The target is a bacterial Trm112p-like protein.

Target sequence: MVNPELLKILVCPENKTPLHPAAPEVLDALNAEVVAGTLKNRAGDTVTDLIQEGLIREDGAVLYIVRDDIPVMLIEEAVPLAKDGSDC

Starting minibinder: SKERKEKIIKLAEKAMDIQSEAFVESAKEGGEEEYKEFEKFLDLFIESMPDEEIQKVLRKKKEEIKKKYFG

In silico complex, binder last:
Amino acid sequence: MVNPELLKILVCPENKTPLHPAAPEVLDALNAEVVAGTLKNRAGDTVTDLIQEGLIREDGAVLYIVRDDIPVMLIEEAVPLAKDGSDC
Amino acid sequence: SKERKEKIIKLAEKAMDIQSEAFVESAKEGGEEEYKEFEKFLDLFIESMPDEEIQKVLRKKKEEIKKKYFG
């Protein structure tokens, strides 16, 4: 789990807005797509590793994959989330 | 394991670079408050690592980042 104090400081490098941990339900849905081989990141690469943790940008538009509790936050590796306009 | 430790270090160094770049752009316009947040981020991130050997490597990375942007 990413340190909560660190989460308060972290910002999306694209627009400098806050991030929140993804709920387990969101991770389960994304991992189903990983297993199916259909989940793509913003670079167009297929995500092949199961997602253990993720940070969702405040606007709900992208998820950054966290590996080994490290939020690398490469914009091109972010997973675009479905646009439904809701507050996920 | 040595491979897992090297992987953690690589990921951590990338994370430090990415966040530093974002904070430095703000610090050039925002002044001392943005610089304090930048240092706080680096210290918290390093202290969040579970292994002192990893922390030592990242402290060297922290100094390299400070030289790159402020030296």
């Amino acid at each position: 789990m990413v340190n909560p104090e660190l989460l308060k400081i972290l910002v999306c490098p694209e627009n400098k807005t806050p991030l929140h941990p993804a709920a387990p339900e969101v991770l389960d849905a994304l991992n189903a797509e990983v297993v199916a081989g259909t989940l793509k990141n913003r670079a167009g690469d297929t995500v092949t590793d199961l997602i253990q943790e993720g940070l969702i940008r405040e606007d709900g538009a992208v998820l950054y994959i966290v590996r080994d509790d490290i939020p690398v936050m490469l914009i091109e590796e972010a997973v675009p989330l479905a646009k439904d306009g809701s507050d996920c | 394991s040595k491979e897992r430790k090297e992987k953690i270090i690589k990921l951590a160094e990338k994370a430090m670079d990415i966040q530093s770049e974002a904070f430095v752009e703000s610090a050039k316009e925002g002044g001392e408050e943005e610089y304090k947040e930048f240092e706080k981020f680096l210290d918290l991130f390093i202290e969040s690592m579970p292994d002192e050997e990893i922390q030592k490597v990242l402290r060297k990375k922290k100094e390299e980042i400070k030289k790159k942007y402020f030296g």

All structures and outcomes here are computed rather than measured, with each mutant judged at its predicted interface.

## Mutant 1

Modelling p.Glu13Gln + p.Ala22Ile + p.Lys66Ile suggests poorer binding than the starting design, which remains the current lead. Only Ala22, on binder helix 1, has steady contacts beforehand: it rests against target Pro13, and its backbone hydrogen-bonds to target Lys16. The mutant cannot be placed reliably, so contacts do not reveal which mutation is responsible.

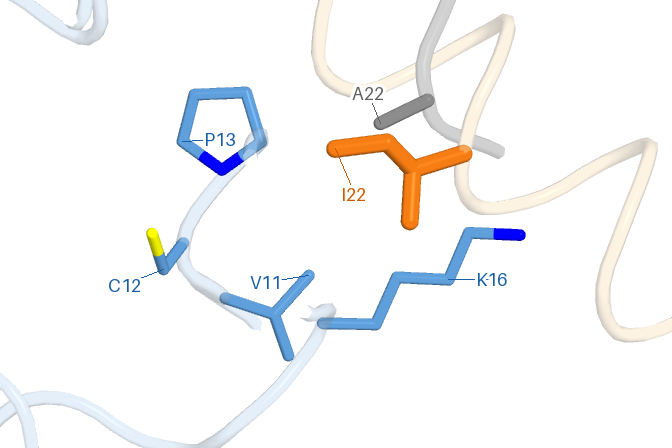
p.Ala22Ile beside target Val11, Pro13 and Lys16, with the old side chain gray, the new one orange and target residues blue. Dashes in these pictures mark polar contacts in a single prediction; the text goes by what most predictions agree on, which may be fewer bonds.

## Mutant 2

With p.Ala12Arg + p.Glu37Asp + p.Phe41Tyr applied, predicted binding stays about flat, and the current lead stands. On binder helix 2, Tyr41 keeps target Leu6 and Leu10 but loses Ile9, so this greasy patch seems to tolerate either ring. Binder positions 12 and 37 give up only glancing contacts, and binder Ile8 leaves target Ile70.

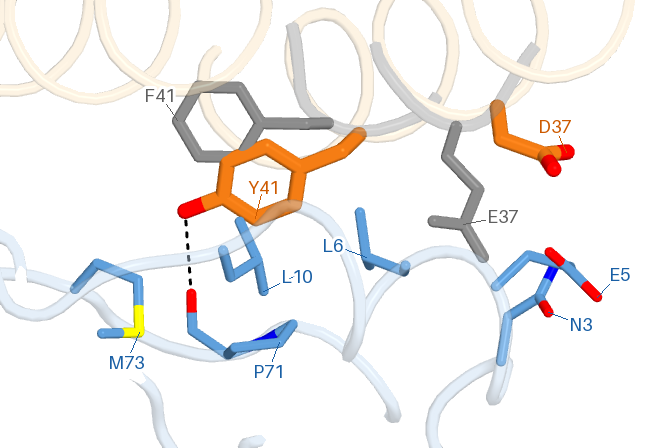
p.Phe41Tyr and p.Glu37Asp near target Leu6 and Leu10, with the old binder superimposed on the new pose.

## Mutant 3

For p.Ile18Asn + p.Leu44Gly, the prediction is looser binding than the current lead. Binder Ile18 lies against target Pro13, Val72, Met73 and Leu74, and binder Leu44 against target Glu5 and Leu6. No dependable pose emerges, plausibly because a polar amide and a glycine strip hydrophobic surface from both helices.

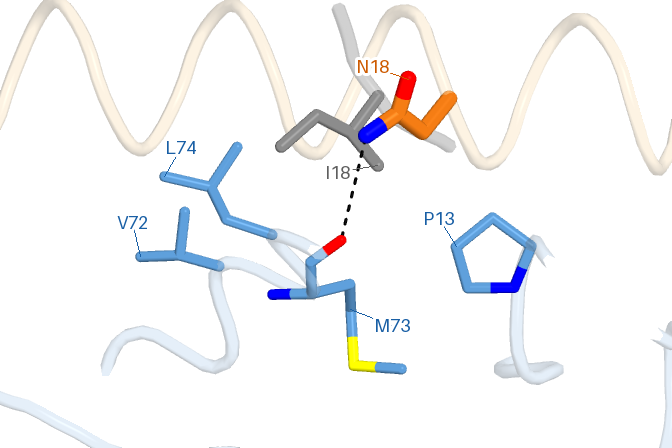
p.Ile18Asn with target Pro13, Val72, Met73 and Leu74.

## Mutant 4

Next is p.Ile8Leu + p.Ala15Ser + p.Ser48Gln: predicted binding improves greatly, and this becomes the current lead. On binder helix 2, Ser48 only grazes target Asn3, whereas the longer Gln48 hydrogen-bonds to the backbone of target Met1, Asn3 and Asp69 and lies against Val2, Leu6 and Pro71. On helix 1, Ser15 adds a hydroxyl and bonds to the backbone of target Pro71 and Met73. Binder Leu8 keeps target Asp68 and Ile70 and adds Arg67.

Salt bridges also appear from binder Arg4 to target Asp49 and binder Glu25 to target Lys16, while some helix 2 packing goes. Satisfying the target's exposed backbone probably matters, though no mutation is tested alone.

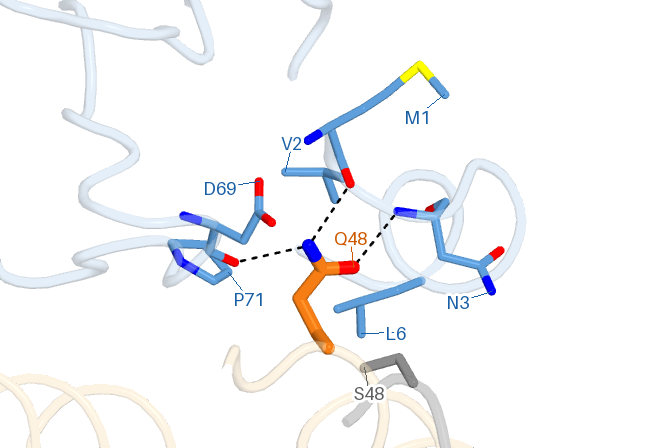
p.Ser48Gln among target Met1, Val2, Asn3, Leu6, Asp69 and Pro71.

## Mutant 5

Following p.Ser15Leu + p.Gln19Thr + p.Glu25Asp, the target is expected to be bound far less well than by the current lead. The complex is too uncertain to read. Leucine cannot make binder Ser15's side-chain hydrogen bonds and may be too bulky. The shorter binder Thr19 and Asp25 may also fall short of the target's Val11 backbone and Lys16, respectively.

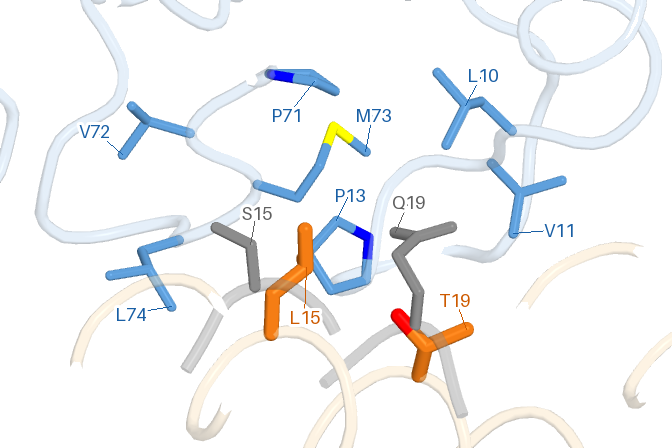
p.Ser15Leu and p.Gln19Thr near target Leu10, Val11, Pro71 and Met73.

## Mutant 6

Modelling p.Leu44Arg + p.Pro50Asn suggests much poorer binding. Binder Arg44 keeps target Glu5 and Leu6 and even forms a salt bridge with the glutamate. In the binder's loop, however, Pro50's packing against target Ile70 gives way to an asparagine that merely brushes target Asp69. Binder Arg4 also loses target Asp49, and binder Gln48 loses target Pro71. These losses apparently outweigh the new charge pair.

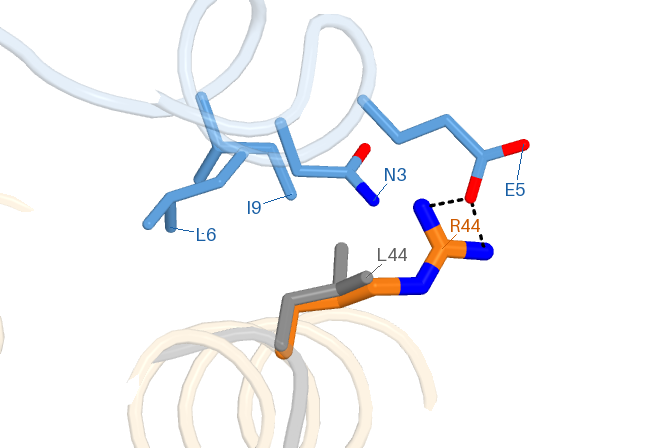
p.Leu44Arg beside target Asn3, Glu5, Leu6 and Ile9.

## Mutant 7

If p.Gln48Leu + p.Ile54Tyr is applied, binding is predicted to go down. Binder Leu48 touches target Asn3 and Leu6 but has no amide to bond with the target backbone, the likeliest cost. Tyr54, on binder helix 3, settles against target Ile70 while binder Leu8 leaves it.

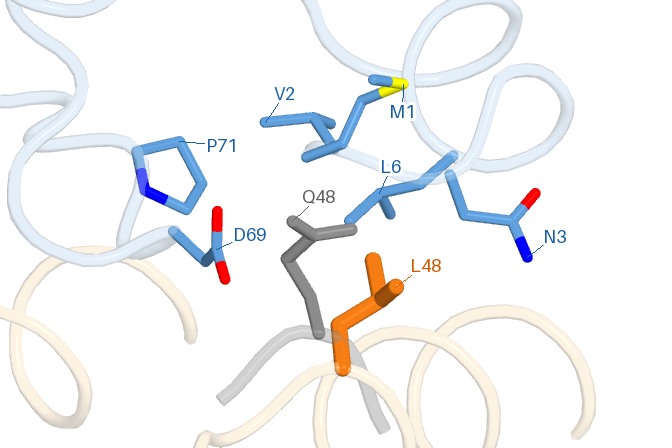
p.Gln48Leu with target Met1, Asn3, Leu6 and Asp69.

## Mutant 8

For p.Phe23His + p.Leu44Asn + p.Ile54Val, computed binding is looser than the current lead's. Binder His23 gains a hydrogen bond to the target's Ile9 backbone and contact with Val11. But the polar binder Asn44 abandons target Glu5 and Leu6, and binder Val54 makes no steady contact. Losses elsewhere, including binder Ser15's bond to target Met73, may add to the cost.

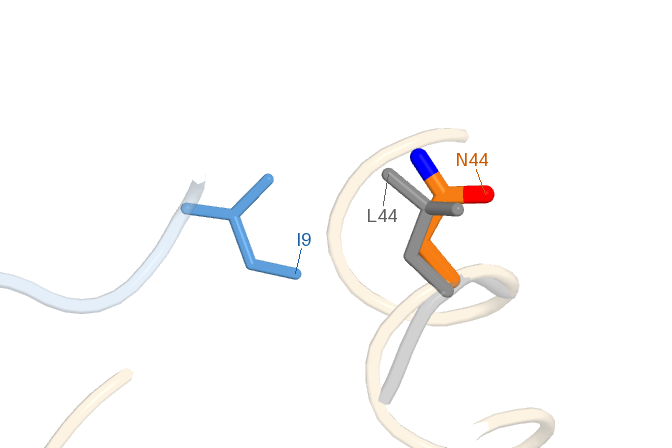
p.Leu44Asn near target Ile9, with the old binder superimposed on the new pose.

## Mutant 9

Here we have p.Leu8Thr + p.Ser15Lys + p.Phe45Asn: predicted binding worsens sharply, with no trustworthy docking. In the current lead, Leu8 meets target Arg67, Asp68 and Ile70, and binder Phe45 covers target Leu6, Leu10 and Pro71. Smaller polar replacements probably forfeit that packing, while lysine may not fit where binder Ser15 sits.

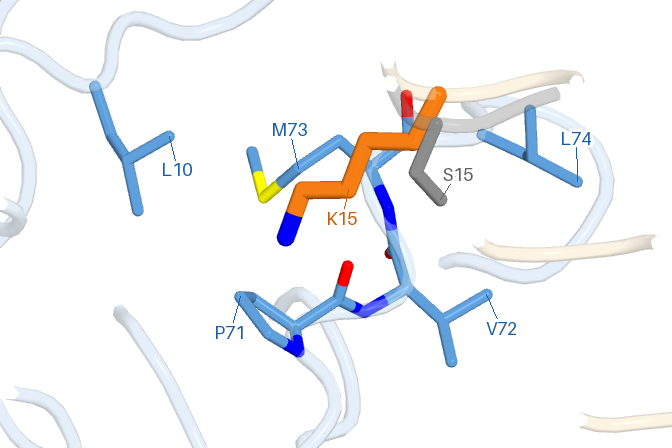
p.Ser15Lys near target Pro71, Val72 and Met73, with the mutant superimposed on the earlier pose.

## Mutant 10

Following p.Leu44Phe + p.Phe45Thr + p.Met49Arg, the target is predicted to be held less well than by the current lead. The binder sits differently: position 44 moves from target Glu5 and Leu6 to Arg67 and Ile70, and binder Arg49 trades target Ile70 for Leu74 and a salt bridge with Glu77. Binder Thr45 makes no lasting contact, suggesting that the lost ring helps seat helix 2.

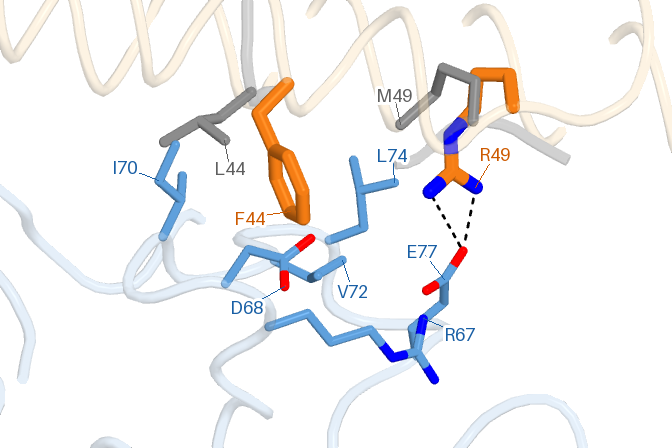
p.Leu44Phe and p.Met49Arg near target Arg67, Ile70, Leu74 and Glu77, with the old binder superimposed on the new pose.

## Mutant 11

Modelling p.Ala22Ile + p.Glu34Ala suggests better binding, and this becomes the current lead. Binder Ala22 touches only target Lys16, while the larger isoleucine also reaches target Val11 and Pro13. Binder position 34 has no steady contact either way, so the added hydrophobic packing is the likelier cause. The same isoleucine appears in mutant 1, whose decline may therefore reflect its companion mutations or the earlier background.

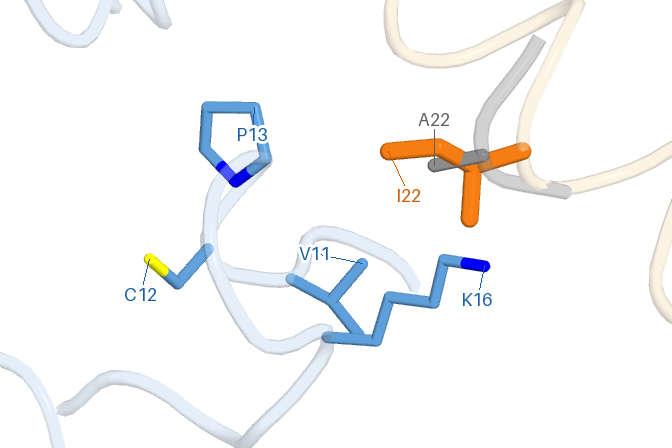
p.Ala22Ile with target Val11, Cys12, Pro13 and Lys16.

## Mutant 12

With p.Leu11Arg + p.Ile54Val applied, predicted binding drops steeply. Binder Arg11 retains target Val72 and pairs with Glu77. Nearby, though, binder Leu8 loses target Arg67 and Asp68, and binder Ala12 and Val54 are off target Ile70. The salt bridge may come at the price of unseating this end of helix 1.

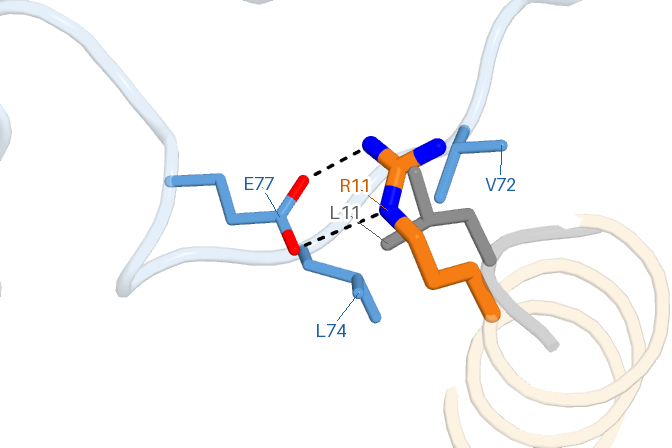
p.Leu11Arg beside target Val72, Leu74 and Glu77.

## Mutant 13

For p.Leu11Arg + p.Ile18Phe + p.Glu25Gln, expect looser binding than the current lead. Binder Arg11 again pairs with target Glu77, but lies close to the like charge of target Arg67. Binder Phe18 keeps target Leu74 but loses Pro13, and the neutral binder Gln25 gives up the salt bridge to target Lys16. Any of these could contribute.

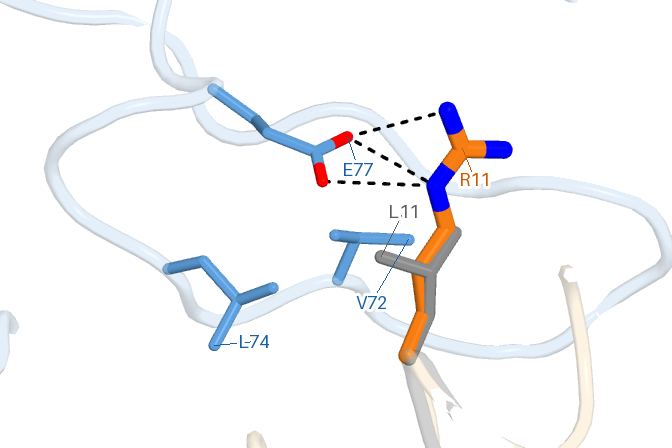
p.Leu11Arg in this mutant, with target Val72, Leu74 and Glu77.

## Mutant 14

Now comes p.Arg4Tyr + p.Ala12Lys: computed binding worsens greatly, and the binder's placement is uncertain. Tyrosine cannot replace binder Arg4's salt bridge, which in the current lead is with target Asp68. A long, charged lysine may also be awkward where binder Ala12 tucks against target Ile70.

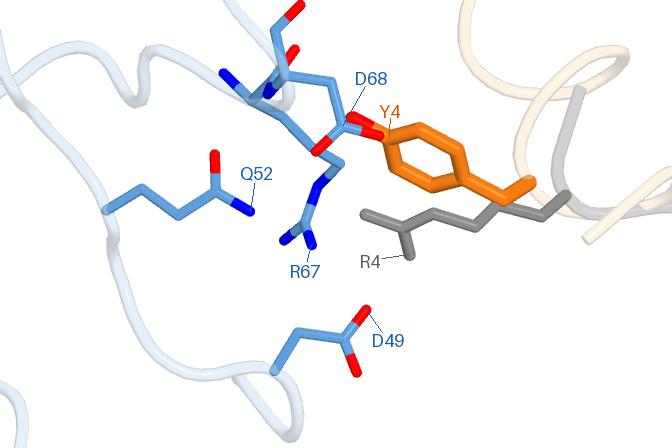
p.Arg4Tyr near target Asp49 and Asp68, with the mutant superimposed on the earlier pose.

## Mutant 15

Following p.Lys2Pro + p.Phe23Leu + p.Ser26Arg, the target is predicted to be bound better, making this the current lead. Binder Pro2 makes no steady contact, Leu23 keeps target Ile9, and binder Arg26 only skims target Val11 and Lys16. Elsewhere, binder Glu37 gains target Ile9, and binder Phe41 replaces Phe45 against target Leu10. These small shifts do not clearly explain the gain.

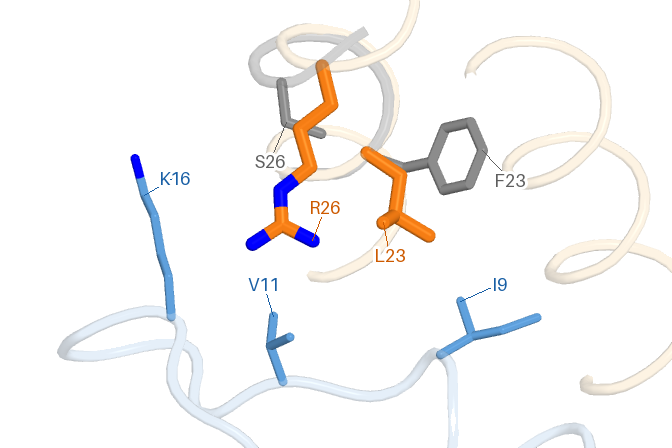
p.Phe23Leu and p.Ser26Arg near target Ile9, Val11 and Lys16.

## Mutant 16

Modelling p.Lys7Arg + p.Lys56Glu suggests essentially unchanged binding, so neither mutation is kept. Unlike the lysine, binder Arg7 forms a salt bridge with target Glu77, but it also approaches target Arg67, and attraction and repulsion may cancel. Binder position 56 stays off the interface.

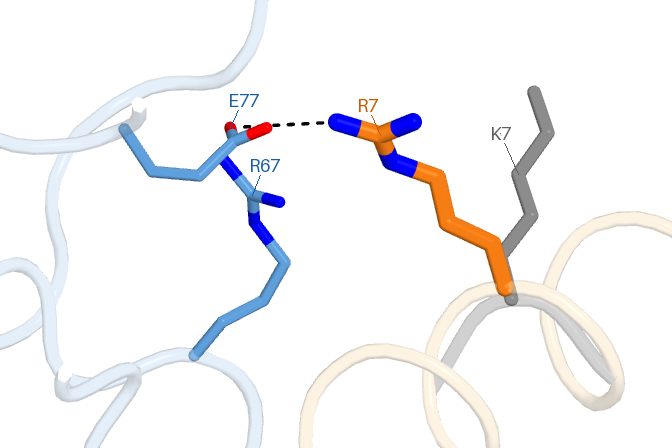
p.Lys7Arg with target Arg67 and Glu77.

## What this target wants

The best design is mutant 15, predicted to bind far better than the start, with a confidently modelled interface. It carries p.Lys2Pro + p.Ile8Leu + p.Ala15Ser + p.Ala22Ile + p.Phe23Leu + p.Ser26Arg + p.Glu34Ala + p.Ser48Gln.

Final sequence: SPERKEKLIKLAEKSMDIQSEILVERAKEGGEEAYKEFEKFLDLFIEQMPDEEIQKVLRKKKEEIKKKYFG

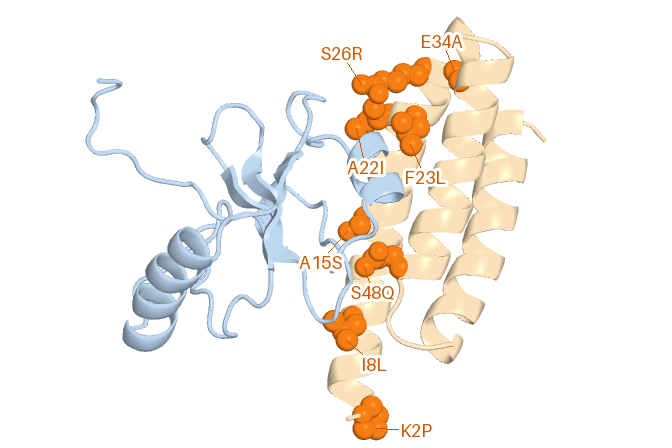
The final complex, with the target pale blue, the binder pale orange and side chains that differ from the start as orange spheres.

Because mutations come in groups, individual preferences remain inferences. The predictions favor polar side chains sized to reach the target's backbone: binder Ser15 for target Pro71 and Met73, binder Gln19 for target Val11, and binder Gln48 for target Met1, Asn3 and Asp69.

Around these they favor hydrophobic packing. Binder Leu8, Ala12, Met49 and Pro50 surround target Ile70, and binder Leu11 covers target Val72. Binder Ile18 and Ile22 meet target Pro13, while binder Leu23, Leu44 and aromatic rings at 41 and 45 cover the target's Leu6, Ile9 and Leu10 patch. A positive charge at binder position 4 suits target Asp49 and Asp68.

The predictions disfavor bulky residues at binder position 15, losing the amide at 48, and small or polar replacements at 8, 18, 44 and 45. They also argue against arginine at 11 or 44, where new salt bridges come in mutants that lose established contacts.